# Designing a minibinder against a bacterial CSD domain-containing protein

The target was a bacterial CSD domain-containing protein: MATGTITRIVKDRGFGFIQPEGATQEVFFHKSALESGSFDELAEGGTVEFDTEPDPRQPERSRAVRVRPRS

The starting binder was: SSSETEKFISLVRSAFDYVLDMLEDYKKENGSVDKDERRELLSILKNIYEFTSEESSDEREKRIIKNMFYEFLEEFEKVQ

A model of the two together, with the target as the first chain:
Amino acid sequence: MATGTITRIVKDRGFGFIQPEGATQEVFFHKSALESGSFDELAEGGTVEFDTEPDPRQPERSRAVRVRPRS
Amino acid sequence: SSSETEKFISLVRSAFDYVLDMLEDYKKENGSVDKDERRELLSILKNIYEFTSEESSDEREKRIIKNMFYEFLEEFEKVQ
Repeated sequence: MATGTITRIVKDRGFGFIQPEGATQEVFFHKSALESGSFDELAEGGTVEFDTEPDPRQPERSRAVRVRPRS
Repeated sequence: SSSETEKFISLVRSAFDYVLDMLEDYKKENGSVDKDERRELLSILKNIYEFTSEESSDEREKRIIKNMFYEFLEEFEKVQ
């Protein structure tokens, strides 16, 4: 489990970017990765929890899955 | 800077990879990709391209993003 901050949210297109805590690289997420909460309620600067999985085509990178707002 | 450009390009590639993975996962789960799902996934890919191109700070970066988009489109079209 990881925690991060939403740096960009593109509400009308259904995706965004997260800056993971303690990492130098942002990660992408699509609204389909949302495990709980509503995508429309997410905001830039908001905190989320998520799991990480290796990116299949960039194995040195991780991608965000099972994203949820932190209450 | 060159480091910030590299980070942004890597992020864009990751986003395109995510869409291609969604397409491939759909095919694995369903045996094929129906027309409506294919159209939706293609729209996501195009939306990522348009947003990241607009966010890009210079023309060289925009050109790299454009080239990546067309490379990923080609791969997208290979998945049946």

None of these binders was made or assayed, so every structure and binding effect described here is a prediction.

1. The first candidate carried I44L in binder helix 2 and was predicted to boost binding greatly. Isoleucine and leucine both rested against target H30, while binder D21 lost its packing against target R63. These contacts did not explain the gain, although leucine generally suits a helix better and may have fitted the histidine more comfortably. This candidate became the parent sequence.

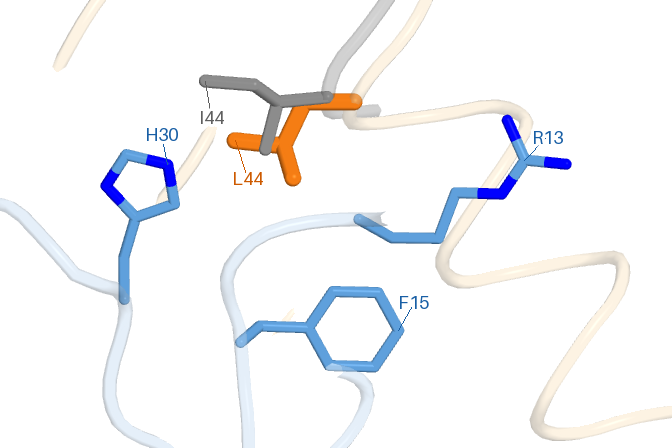
The I44L swap beside target R13, F15 and H30, with the old side chain gray, the new one orange and target residues blue. Dashes in these pictures mark polar contacts in a single prediction; only those that persist from model to model count as bonds in the text.

2. Combining D21E in helix 1 with I48T in helix 2 was predicted to be very harmful. Binder D21 had formed salt bridges with target R57 and R63, and I48 had lain against target F15 and F28. The candidate could not be placed reliably on the target. A smaller, more polar threonine may have covered those rings poorly, but neither swap was isolated, and both were dropped.

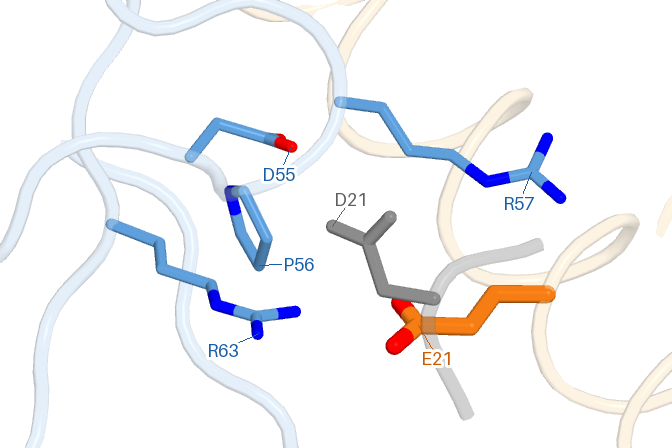
The D21E swap with target D55, P56, R57 and R63.

3. With S10N and A15L in helix 1, the modelled interface deteriorated severely. In the parent sequence, S10 hydrogen-bonded to target R61 and A15 sat against target F28. No dependable binding arrangement emerged for the candidate, which was set aside. Leucine may have been too bulky for the alanine's space, though S10N could also have contributed.

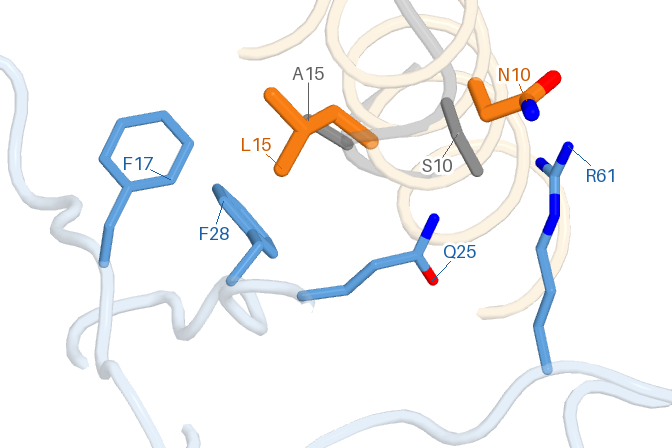
The S10N and A15L swaps with target F17, Q25, F28 and R61.

4. The helix 1 swap K28A was predicted to be harmless. Neither lysine nor alanine made lasting contact with the target, which probably explains why removing the charge mattered so little. The parent sequence kept K28.

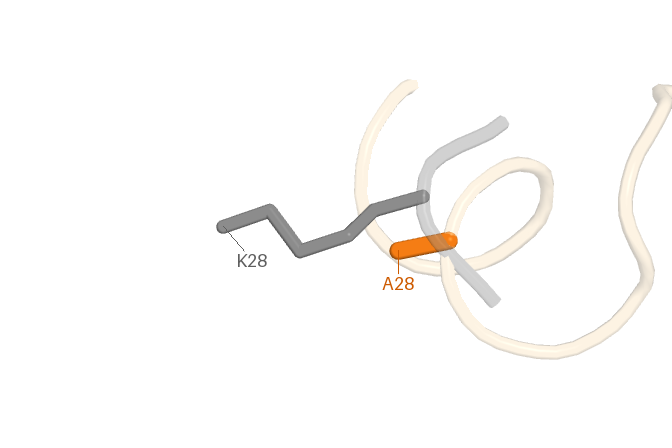
The K28A swap, with no target residue near enough to be drawn.

5. Predicted binding was weaker after E24R in helix 1. The glutamate had formed a salt bridge with target R57, whereas arginine put a positive charge beside that same residue. Attraction had presumably given way to repulsion, and E24 was retained.

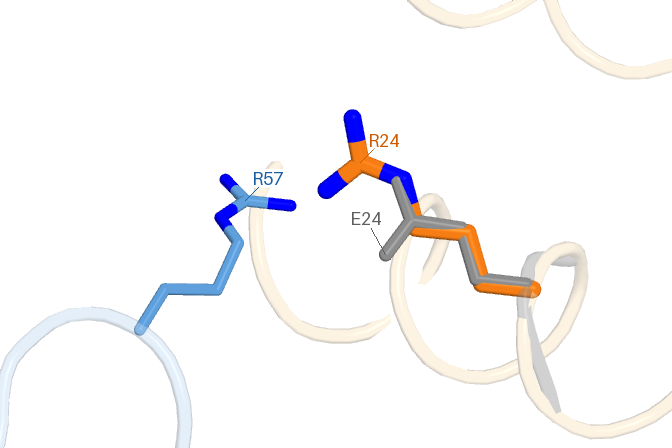
The E24R swap with target R57.

6. Introducing N47W into helix 2 was predicted to diminish binding sharply. The asparagine had leaned on target R13, but with tryptophan the binder's placement became uncertain. The large indole ring may not have fitted at this part of the interface, and the swap was discarded.

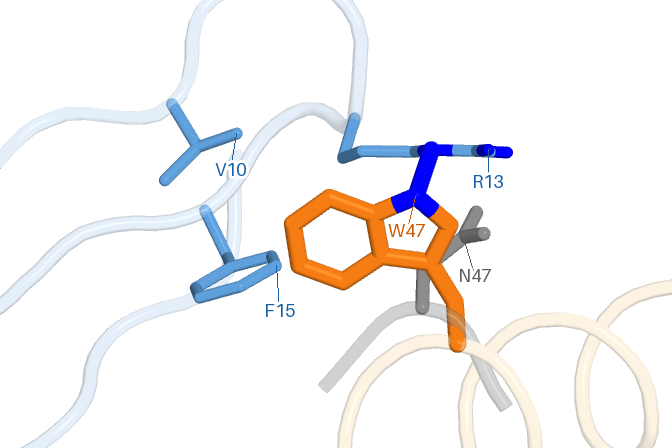
The N47W swap with target V10, R13 and F15.

7. The modelled interface improved with D21N in helix 1. Aspartate had paired with target R57 and R63, but it also lay near the negative charge of target D55. Asparagine gave up the salt bridges, hydrogen-bonded to D55 and packed against target P56 and R57. Turning a repulsion into a hydrogen bond apparently outweighed the loss in this sequence, where binder D17 also lay near D55. The candidate became the parent sequence.

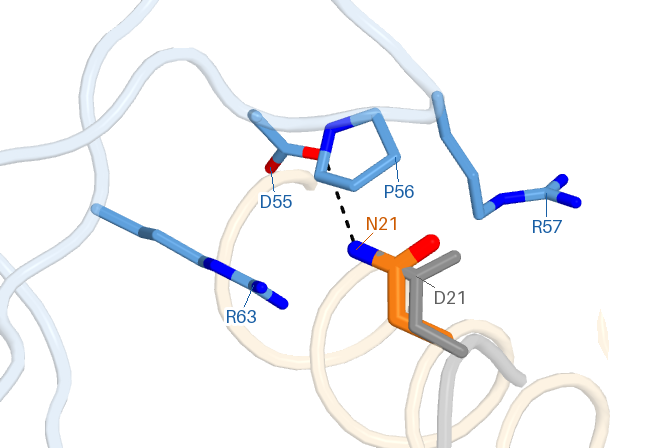
The D21N swap with target D55, P56, R57 and R63.

8. The helix 2 swap N47D left predicted binding about the same. Aspartate kept the packing against target R13 and added a salt bridge to it, while binder Y18 lost contact with target R63. That loss, or the cost of stripping water from the charges, may have cancelled any benefit. N47 stayed.

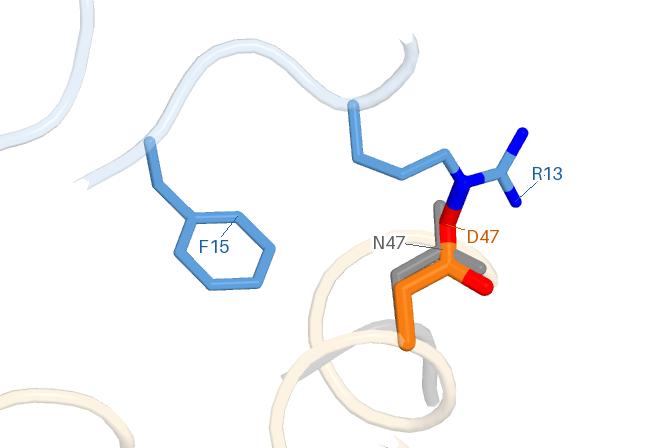
The N47D swap with target R13 and F15.

9. The next candidate, N21Y in helix 1, was predicted to diminish binding. Tyrosine still touched target P56, and it packed against and hydrogen-bonded to target R63, but the asparagine's bond to target D55 disappeared. A compact polar group seemed to suit this charged patch better than a ring did. The parent sequence was unchanged.

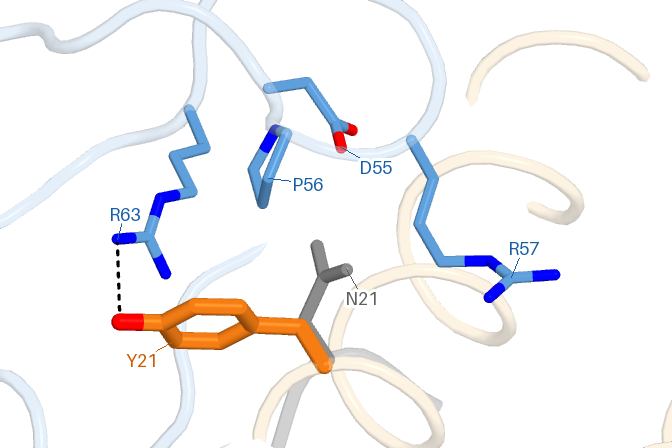
The N21Y swap with target D55, P56, R57 and R63.

10. Together, S14N and D17S in helix 1 were predicted to be helpful. S14 had only grazed the target, whereas N14 hydrogen-bonded to the backbone of target F28 and S62, lay against target R61 and bonded through its own backbone to target Q58. At binder position 17, serine surrendered a salt bridge with target R57 but replaced the like-charge approach to target D55 with a hydrogen bond. Elsewhere, binder Y18 reached target F29 and binder D25 paired with target R63, while binder L11 and N21 lost packing against target F28 and R57, respectively. Longer reach and relieved repulsion could both have contributed, and both swaps entered the parent sequence.

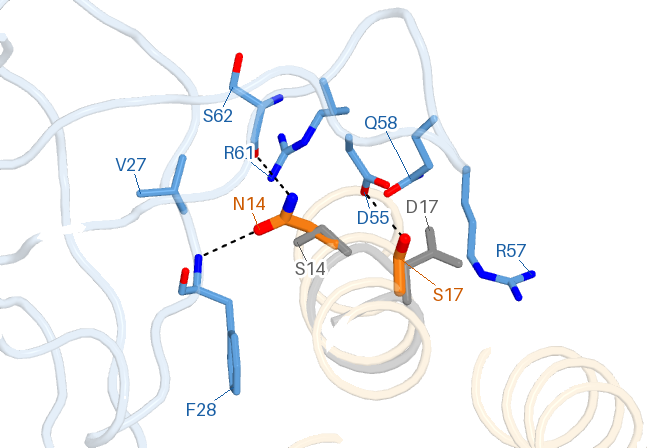
The S14N and D17S swaps with target residues including F28, D55, R57, Q58, R61 and S62.

11. Predicted binding was much weaker with M22N in helix 1 and L44M in helix 2. Both original side chains had packed against target H30; M44 still did, but N22 made no stable contact. Despite some new contacts elsewhere, hydrogen bonds from binder K7 to target Q25 and from binder S17 to target D55 were lost. Reduced nonpolar cover of H30 was a plausible cause, though the swaps were not separated. Neither was kept.

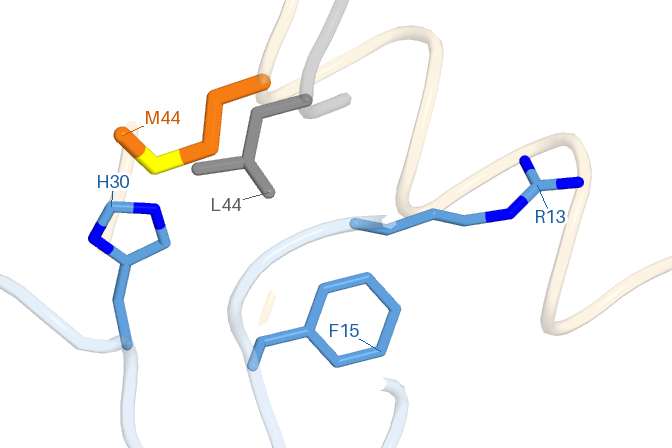
The L44M swap with target R13, F15 and H30.

12. The modelled interface deteriorated with N14E in helix 1. Glutamate kept a hydrogen bond to the backbone of target F28, packed against target V27 and F28, and formed a salt bridge with target R61, but the bonds to target S62 and Q58 vanished. An amide can both donate and accept hydrogen bonds, whereas a carboxylate only accepts, which may explain the preference. N14 remained.

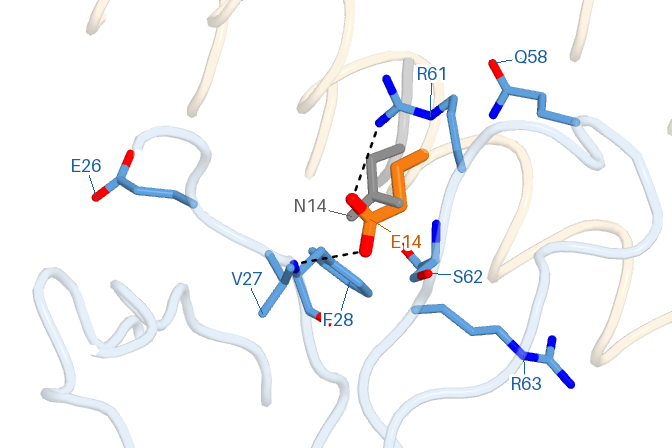
The N14E swap with target residues including V27, F28, Q58, R61 and S62.

13. The swap R13L in binder helix 1 was predicted to be harmless. Leucine rested against target Q58 just as arginine had, suggesting that this contact needed only a hydrocarbon surface. The swap offered no advantage and was not carried forward.

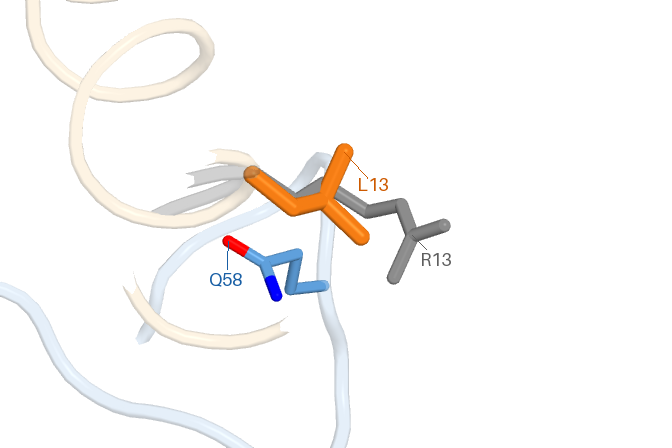
The binder's R13L swap with target Q58.

14. Pairing N14S with Y18F in helix 1 was predicted to diminish binding greatly. Serine only brushed the target, forfeiting the asparagine's backbone bonds. Phenylalanine stayed against target F28 and H30, but lost the tyrosine's contacts with target F29 and R63 and its hydrogen bond to the backbone of target A64. Binder S17 and N21 also lost their bonds to target D55, and binder D25 its salt bridge to target R63. The amide and hydroxyl may jointly have held the helix in position, and both were retained.

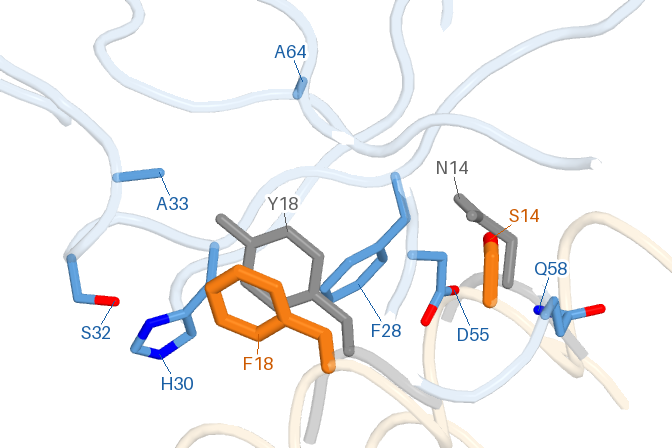
The Y18F and N14S swaps with target residues including F28, H30, D55, Q58 and A64.

15. Restoring aspartate in helix 1 with N21D made little difference to predicted binding. Salt bridges with target R57 and R63 returned, while the hydrogen bond to target D55 gave way to a like-charge approach. Asparagine's earlier advantage may have faded because binder D17 had since become serine, leaving less negative charge around D55. The parent sequence kept N21.

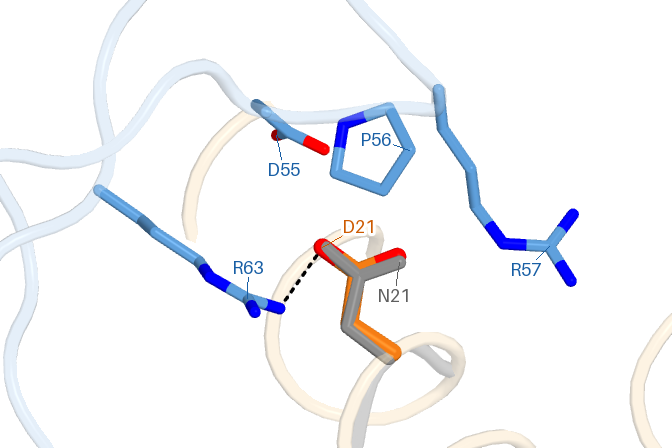
The N21D swap with target D55, P56, R57 and R63.

16. In helix 3, E75S was predicted to be harmless. Both glutamate and serine made only glancing contact with target R57, so the charge apparently contributed little. The swap was not adopted.

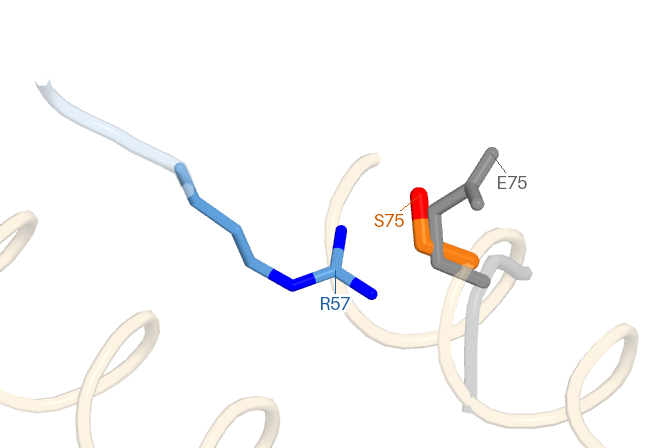
The E75S swap with target R57.

17. The combination of S10Y and M22N in helix 1 was predicted to be very harmful. Tyrosine exchanged the serine's hydrogen bond to target R61 for packing against target Q25 and R61, and N22 again lost the methionine's hold on target H30. Binder Y18 gained hydrogen bonds to target H30 and S32 but left target F29, and binder S17 lost its bond to target D55. A second large setback involving M22N cast suspicion on that swap, although it was never tried alone. The candidate was dropped.

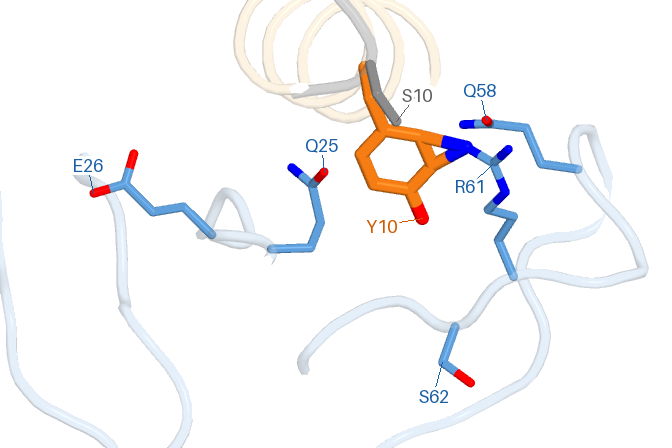
The S10Y swap with target Q25, E26, Q58, R61 and S62.

18. With F51A and E55M in helix 2, predicted binding was essentially unchanged. F51 had covered target V10, F15 and F17, whereas alanine scarcely reached F15. Methionine replaced the salt bridge from E55 to target R8 with packing against target R8 and F17, perhaps making up for some of the lost nonpolar contact. Neither swap was kept.

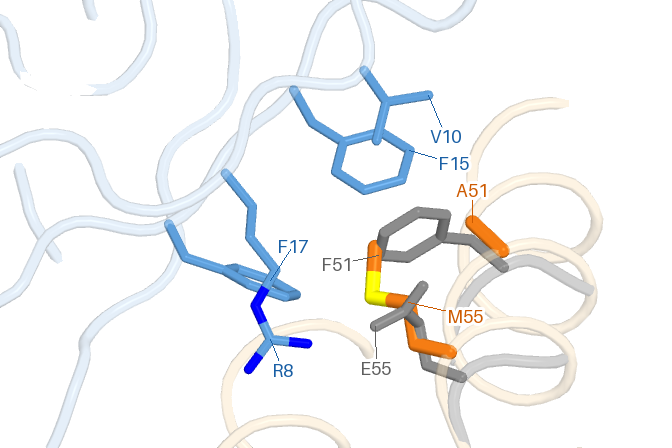
The F51A and E55M swaps with target R8, V10, F15 and F17.

The best design overall carried S14N, D17S, D21N and I44L. Its interface was modelled with confidence, and its predicted binding was much stronger than that of the starting binder.

Its sequence was: SSSETEKFISLVRNAFSYVLNMLEDYKKENGSVDKDERRELLSLLKNIYEFTSEESSDEREKRIIKNMFYEFLEEFEKVQ

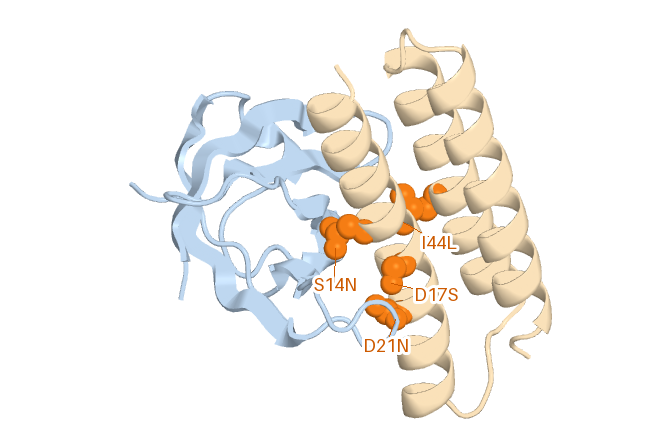
The whole final complex, with the target pale blue, the binder pale orange and side chains that differ from the start as orange spheres.

Against this target, the predictions favored an interface carried by binder helices 1 and 2. On helix 1, they favored side chains able to hydrogen-bond to the target's backbone: asparagine at position 14 and probably tyrosine at 18. Near target D55, they favored compact polar residues at binder positions 17 and 21, with aspartate at 21 doing equally well in the later sequence carrying N14 and S17. Acidic residues sat well farther along, where binder E24 and D25 met target R57 and R63.

For nonpolar contact, the predictions favored leucine at binder position 44 and probably methionine at 22, both against target H30. Binder L11, A15, I48 and F51 covered the aromatic patch of target F15, F17 and F28, although F51 could be given up when M55 came with it. The predictions disfavored arginine at binder position 24, glutamate at 14 and large rings at 21 or 47. Less certainly, since the evidence came from paired swaps, they also disfavored larger side chains at 10 and 15 and polar ones at 22 and 48.